# Exploring a minibinder interface with GP66

The target is the GP66 protein from Burkholderiaceae.

Target sequence: MNEAFQDTRQALHVAYLILSLPPRQSATFRSMLIRVMESVDKPTKGQEAWLNQLRGPQREFDPDRLTMEEFRAQCAMITAAARTRLPSPEYAAVLARFAHGDEKIQGISALAVWSRKSCGITAVALLRDLAAWNYLQRTRREGTSIRELADRHKVSKDKAFRAAKWMATHFTELENMAVARLDYSFVRHGVVPPVSDSSYACSSSVS

Starting binder sequence: MTKEELEELKQELKNILEEILKDNSDLPEEARKKMERIVDTAKRVIDWIKDEEELIEYVKFVISKLAKVVEKAQ

Here is the predicted structure of the unmutated complex.
């Protein structure tokens, strides 16, 4: 297989990471890419060739290797597919999960707006805080507990907890549906290999 | 198509998704809950689609995803 990515979730993770960083060649950036690519359980030949290029000095053109320019072009195609092919709530879920910085905040804010009718909460600021809480790492949870957010916005803890649970369920499903739809396009364009029916449609590397 | 006609089509398509749930209510609990999440989420995405062709394509995809859940459960 010559596909650059093992599955659609890996393609999204790598594409948003690569495009979020300046195109400068730095040891930190290169090391981060190497670690991401090494996390692939069963790399394609294209992934192995690209990883070898990252680890070693570039001496000769290898026609089976992606150049950095070609790899960035694939990353741009991946993020453009998410932007153009997904309905806006699914695109917001992709941004909230995979993007970084301002784009991640944009996705989280859009999900909060999308959630308003279903959560029975009129305070948009609470909805944004609950949506953001859904994507926080555990180390950042101090002072952003669901109870603290409810108290801060003067909404019952019970409403806030139900909204957070609703968000976790529905944002995950938006993400799953987005990935499944993009998978069809990425398989067709040779970005990721086809998924076997004997494994889940989400592939073995989908978390 | 007018805005009113588009909203009527959305309701019809949501009803079709609910009928698929009802017709598969005898599946194992895991499969039923997965289908319920898909349908509930899809109905809420439908509300944000503004183009008839996009709407129909999206619902066809949702039905295809539901069909895979049913097939896997059998």
């Amino acid at each position: 297989m010559n596909e650059a990515f093992q599955d659609t979730r890996q393609a999204l993770h790598v594409a948003y990471l690569i495009l979020s960083l300046p195109p400068r060649q730095s040891a930190t950036f290169r090391s981060m890419l190497i670690r991401v690519m090494e996390s692939v359980d069963k790399p394609t030949k294209g992934q192995e060739a690209w990883l070898n290029q990252l680890r070693g000095p570039q001496r000769e053109f290898d026609p089976d290797r992606l150049t950095m320019e070609e790899f960035r072009a694939q990353c741009a195609m991946i993020t453009a597919a998410a932007r153009t092919r997904l309905p806006s709530p699914e695109y917001a879920a992709v941004l909230a999960r995979f993007a970084h910085g301002d784009e991640k905040i944009q996705g989280i804010s859009a999900l909060a707006v999308w959630s308003r009718k279903s959560c029975g909460i009129t305070a948009v600021a609470l909805l944004r805080d609950l949506a953001a809480w859904n994507y926080l790492q555990r180390t950042r949870r101090e002072g952003t507990s669901i109870r603290e957010l409810a108290d801060r916005h003067k909404v019952s803890k019970d409403k806030a907890f139900r909204a957070a649970k609703w968000m976790a369920t529905h944002f995950t499903e938006l993400e799953n549906m987005a990935v499944a739809r993009l998978d069809y396009s990425f398989v067709r364009h040779g970005v990721v290999p086809p998924v076997s029916d004997s494994s889940y449609a989400c592939s073995s590397s989908v978390s | 198509m007018t805005k009113e006609e588009l909203e009527e089509l959305k309701q019809e398509l949501k009803n079709i998704l609910e009928e698929i749930l009802k017709d598969n209510s005898d599946l194992p609990e895991e499969a039923r809950k997965k289908m319920e999440r898909i349908v509930d989420t899809a109905k809420r995405v439908i509300d944000w689609i503004k183009d008839e062709e996009e709407l129909i394509e999206y619902v066809k995809f949702v039905i295809s995803k539901l069909a895979k859940v049913v097939e896997k459960a059998q």

Every structure described here, and every gain, loss or lack of change in binding, is a computational estimate rather than a measurement.

## Helix 2 beside the target's Glu173

The first variant is R37K+I38W+T41I, all in the binder's helix 2. Arg37 rests on the target's Thr169, Ile38 grazes its Glu173 and Met177, and Thr41 sits against its Glu173, Leu174 and Met177. The combination is predicted to weaken binding, so the starting design remains the incumbent, the best design so far.

Lys37 shifts to the target's Glu173, Trp38 meets Met177 and Ile41 adds His170, while the binder's Lys65 loses Met177. The bulkier side chains may disturb the fit, but no single replacement can be blamed.

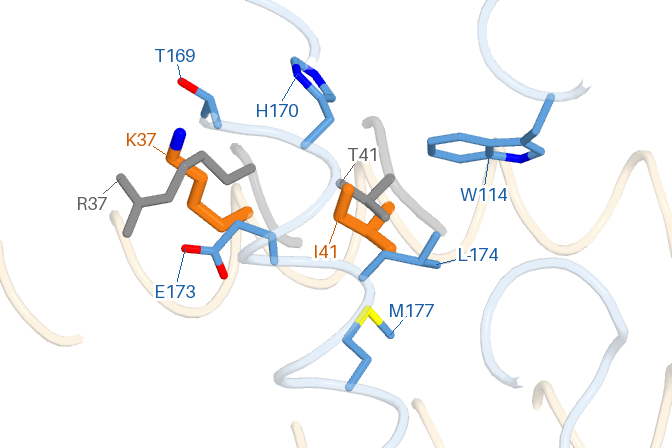
T41I and R37K, with old side chains in gray, new ones in orange and target residues, including Thr169, His170 and Glu173, in blue. Throughout, dashed lines are the polar contacts of just the one model drawn; the discussion ignores those that don't recur across predictions.

## Around the target's Pro87 and Pro89

E54F replaces a helix 3 glutamate that has no lasting contact with the target. It is predicted to be beneficial and becomes part of the incumbent. Phe54 lies against the target's Arg85, Leu86, Pro87 and Arg181, and the binder's Arg37 gains a salt bridge to Glu173. The ring probably helps by covering unused nonpolar surface, which arginine's carbon chain can supply along with leucine and proline.

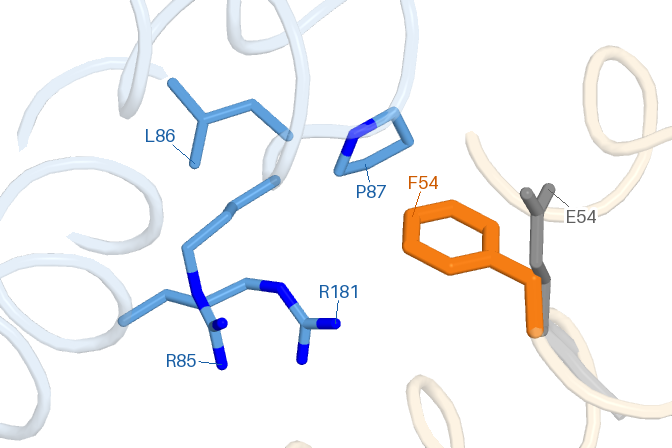
E54F with the target's Arg85, Leu86, Pro87 and Arg181.

W48V shrinks a helix 2 tryptophan that spans the target's Pro89, Val113 and Trp114. By the model, this variant is less likely to bind, and Trp48 stays. Of those partners, Val48 keeps only Pro89, suggesting that the position needs reach as well as hydrophobicity.

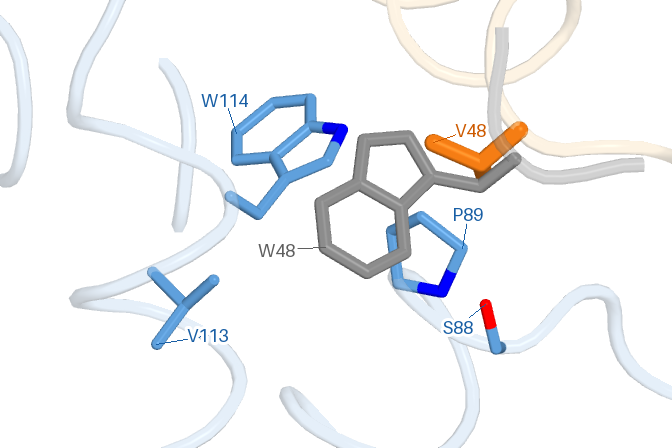
W48V with the target's Ser88, Pro89, Val113 and Trp114.

## Near the target's Trp114 and His170

Next comes I38M+R44G+K65E. The binder's Ile38 brushes the target's Glu173, and Lys65, in helix 3, rests on Met177. Arg44 lies against the target's Trp114 and Trp166, hydrogen-bonds to Ser118 and makes a backbone hydrogen bond to Trp114. The variant is predicted to strengthen binding, and all three replacements are carried forward.

Met38 settles against Glu173, Glu65 keeps Met177, and Gly44 retains just the backbone bond, which needs no side chain. The binder's Phe61 and Val62 gain the target's Met177, and Glu57 pairs with its Arg181, although some contacts vanish, including Arg37's salt bridge. Helix 3 may be seated better, but the credit belongs to the set.

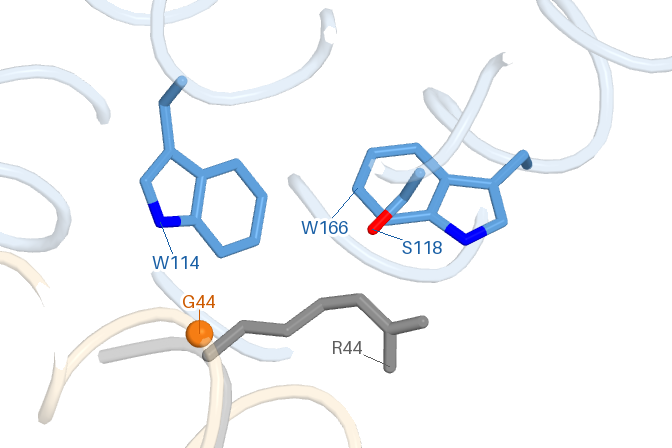
R44G with the target's Trp114, Ser118 and Trp166.

In N15D+D40S+S64M, only Asp40 starts with a steady partner, hydrogen-bonding from helix 2 to the target's His170; Asn15 in helix 1 and Ser64 in helix 3 have none. The predicted effect is neutral, and the incumbent stands. Ser40 preserves the bond while Asp15 and Met64 remain unengaged, which plausibly explains why little changes.

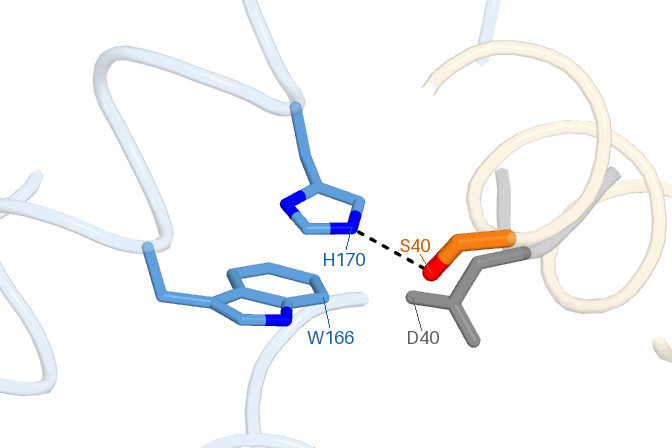
D40S with the target's Trp166 and His170.

M38I+G44K+F54E restores two starting residues and puts a long side chain at position 44. In the incumbent, Met38 touches the target's Glu173, Gly44 bonds to Trp114, and Phe54 covers Pro87 and Arg181. The variant is predicted to be strongly deleterious and is dropped.

Ile38 contacts Met177 instead, and Lys44 keeps the backbone bond while lying against the target's Trp114, Ser118 and Trp166. Glu54 only skims Leu86 and Pro87, and the binder's Glu57 loses its salt bridge. Removing Phe54 probably contributes, given its predicted benefit alone, though the other replacements may matter too.

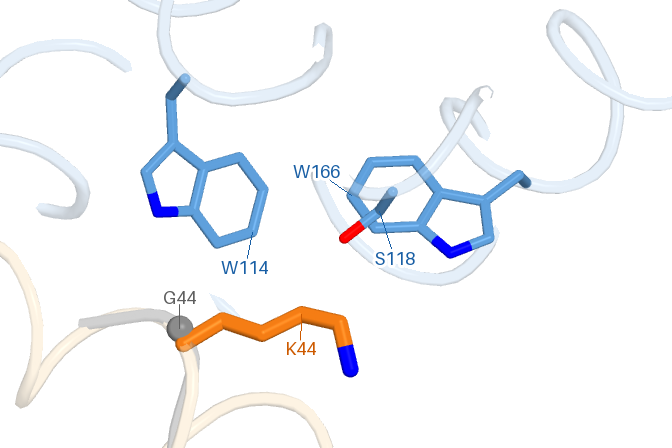
G44K with the target's Trp114, Ser118 and Trp166.

## Helix 3 along the target's Met177 and Arg181

E57D shortens the binder's acidic partner for the target's Arg181 by one methylene group. The replacement is predicted to be helpful and joins the incumbent. Asp57 keeps the salt bridge, while the binder's Phe54 regains the target's Arg85 and Tyr58 settles against Glu90. A shorter, less flexible acid may hold the same charge pair while letting its neighbours fit more closely.

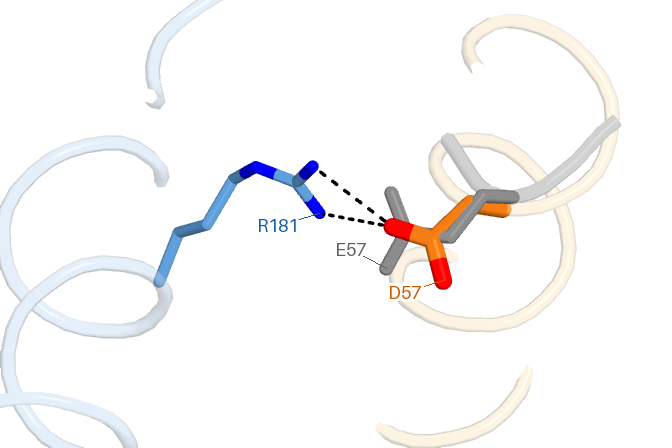
E57D with the target's Arg181.

M38R+D57R+F61M alters that salt bridge, Met38's contact with the target's Glu173, and the ring of Phe61, which lies across the target's Met177, Ala180, Arg181 and Tyr184. Binding is predicted to weaken greatly, so none is kept.

Arg38 forms a salt bridge with Glu173, but Arg57 has no stable partner and Met61 touches only Arg181. The binder's Val62 and Glu65 also lose Met177. A positive charge facing Arg181 and the loss of a broad, rigid ring are both plausible causes, which this variant cannot separate.

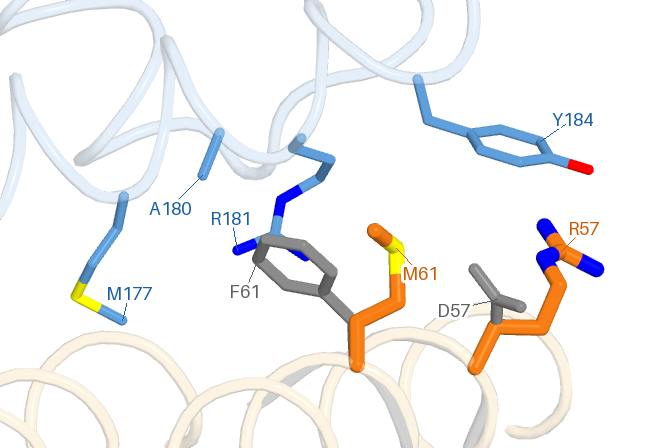
F61M and D57R with the target's Met177, Ala180, Arg181 and Tyr184.

E65V removes a glutamate that rests on the target's Met177 and hydrogen-bonds to Tyr184. The change is predicted to be harmless but offers no gain, so Glu65 stays. Val65 makes no lasting contact, and the binder's Phe61 and Val62 lose Met177 as Thr41 picks it up. Glu65's contacts appear dispensable, perhaps because packing around the flexible methionine can rearrange.

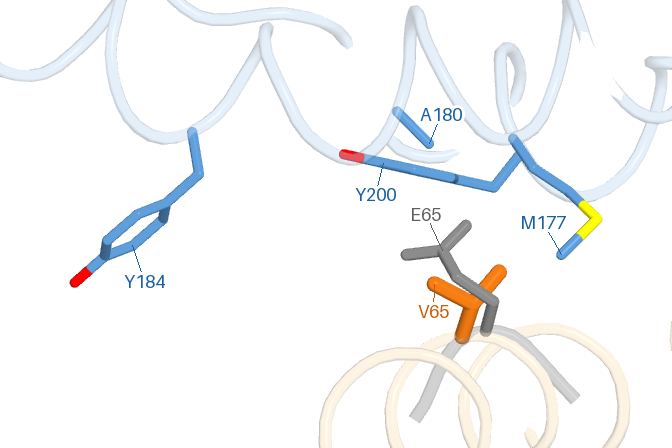
E65V with the target's Met177, Ala180, Tyr184 and Tyr200.

## Helix 2 and the loop that follows

T41D introduces a charge where the binder's threonine sits against the target's Glu173 and Leu174. By the model, the variant is far less likely to bind, and Thr41 is retained. No reliable bound arrangement emerges, so the new contacts are unknown. Repulsion from Glu173 and the cost of stripping water from a carboxylate beside leucine are reasonable guesses.

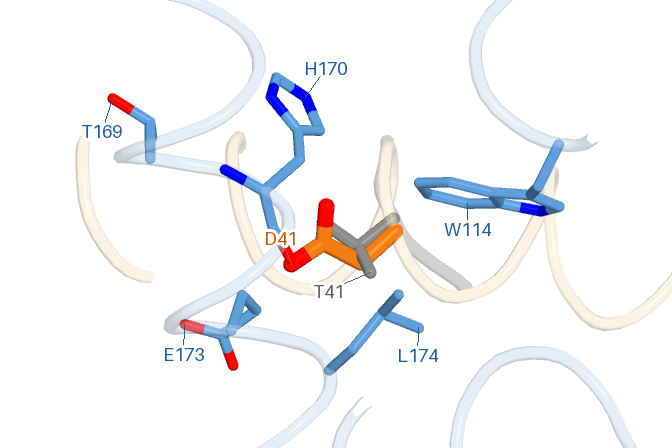
T41D, overlaid on the incumbent's pose, with target residues including His170, Glu173 and Leu174.

I49Y+D57K+K72R changes the loop residue Ile49, which touches the target's Pro87, along with Asp57 and Lys72, which form salt bridges to its Arg181 and Asp197. This set is predicted to be very harmful and is discarded.

Tyr49 hydrogen-bonds to the target's Ser88 and rests on Pro89, but neither Lys57 nor Arg72 holds a partner. The lost salt bridges may outweigh the new loop contacts. Both variants with a positive residue at position 57 fare poorly, consistent with repulsion from Arg181, although neither isolates it.

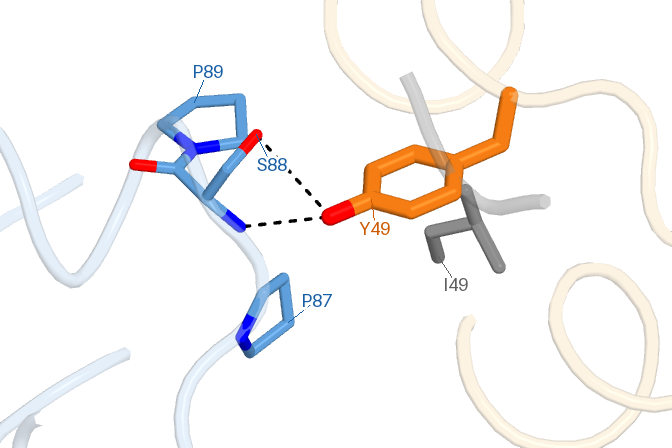
I49Y with the target's Pro87, Ser88 and Pro89.

D40S now appears alone, replacing the aspartate bonded to the target's His170. It is predicted to be neutral, leaving Asp40 in place. Serine again supplies the hydrogen bond, so this contact seems not to need a negative charge.

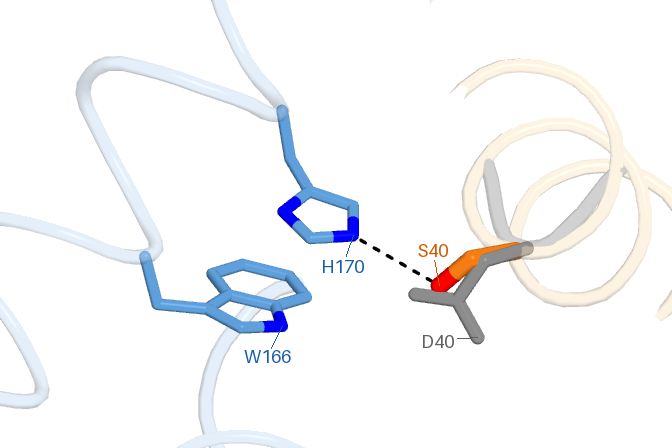
D40S beside the target's Trp166 and His170.

W48F+I49D+K72T affects Trp48's spread over the target's Pro89, Val113 and Trp114, Ile49's contact with Pro87, and Lys72's pairing with Asp197. The prediction is a large weakening of binding, and the incumbent is unchanged.

Phe48 misses Val113, Asp49 only grazes Pro87 and Ser88, and Thr72 has no steady partner. Reduced nonpolar coverage would agree with W48V, but the missing salt bridge could also contribute.

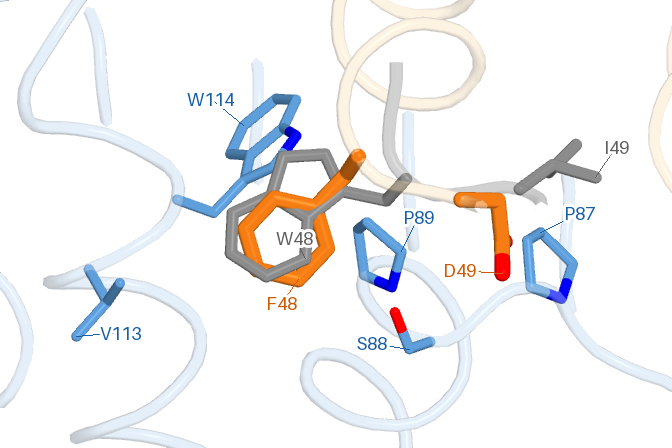
W48F and I49D with the target's Pro87, Ser88, Pro89, Val113 and Trp114.

## Facing the target's Ala180 and Tyr184

In D40P+F61Y+E65K, the outgoing Asp40 bonds to the target's His170, Phe61 covers its Met177, Ala180, Arg181 and Tyr184, and Glu65 contacts Met177 and Tyr184. Together the replacements are predicted to be highly deleterious, and none is adopted.

Pro40 scarcely reaches His170, and Lys65 merely brushes Ala180. Tyr61 keeps Ala180 and Arg181 and hydrogen-bonds to the latter's backbone, but loses Met177 and Tyr184. Proline lacks a polar side chain and may distort helix 2, so several explanations compete.

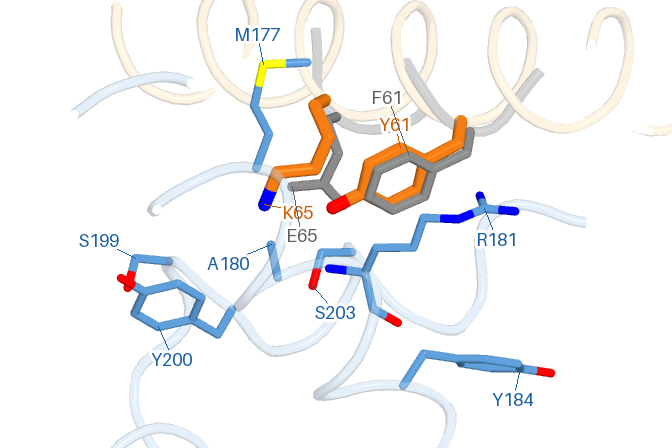
F61Y and E65K with target residues including Met177, Ala180, Arg181 and Tyr184.

F61Y alone adds just a hydroxyl to the ring covering that same target patch. It is predicted to weaken binding sharply, so Phe61 remains. Tyr61 hydrogen-bonds to the backbone of the target's Met177 and Arg181 but no longer touches Tyr184, and the binder's Val62 and Glu65 lose Met177. Accommodating the hydroxyl probably costs more in packing and lost hydration than the new bonds repay. This replacement could also account for much of the preceding result.

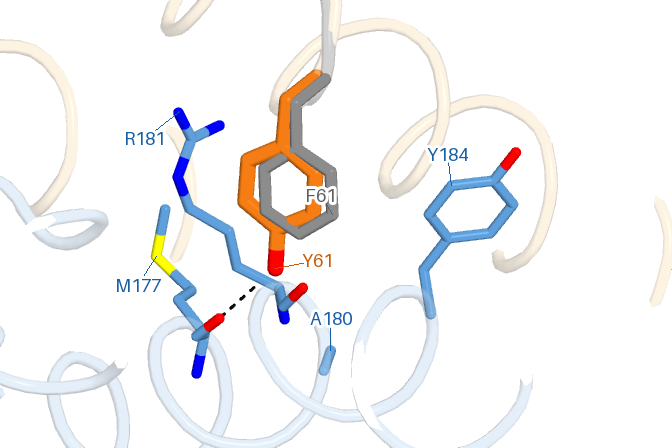
F61Y with the target's Met177, Ala180, Arg181 and Tyr184.

## The interface as a whole

The best design overall carries I38M+R44G+E54F+E57D+K65E. By the model it is far more likely to bind than the starting design, and its interface is predicted with confidence.

Final binder sequence: MTKEELEELKQELKNILEEILKDNSDLPEEARKKMERMVDTAKGVIDWIKDEEFLIDYVKFVISELAKVVEKAQ

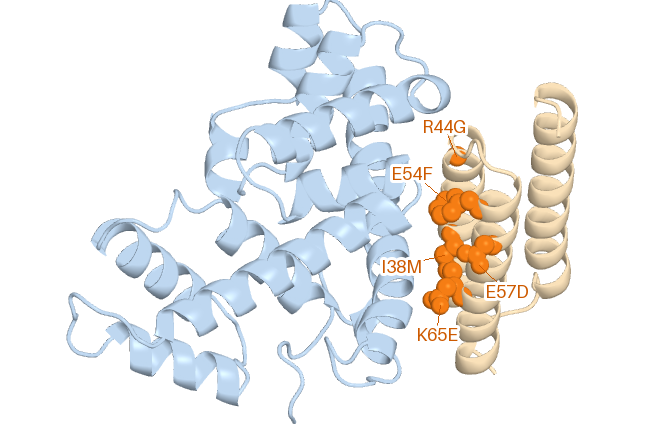
The final complex, with the target in pale blue, the binder in pale orange and side chains that differ from the start as orange spheres.

The predictions favor a binder with three well-placed aromatic side chains: phenylalanine at 54 against the target's Arg85, Pro87 and Arg181, tryptophan at 48 across Pro89, Val113 and Trp114, and phenylalanine at 61 over Met177, Ala180, Arg181 and Tyr184. They also favor an acid at 57 opposite Arg181, with aspartate ahead of glutamate, and the small, uncharged threonine at 41.

The binder's Val45, Ile49 and Tyr58 surround the target's Pro87, and Lys72 pairs with its Asp197, though none is tested alone. Likewise, Met38 and Gly44 are supported only as part of a set. There is more freedom at binder position 40, where serine can supply the hydrogen bond, and at 65, which tolerates valine.

The predictions argue against aspartate at 41, a small side chain at 48, tyrosine at 61 and, on evidence from combined replacements, a positive charge at 57. They give no reason to trade the existing aromatic packing or salt bridges for extra hydrogen bonds.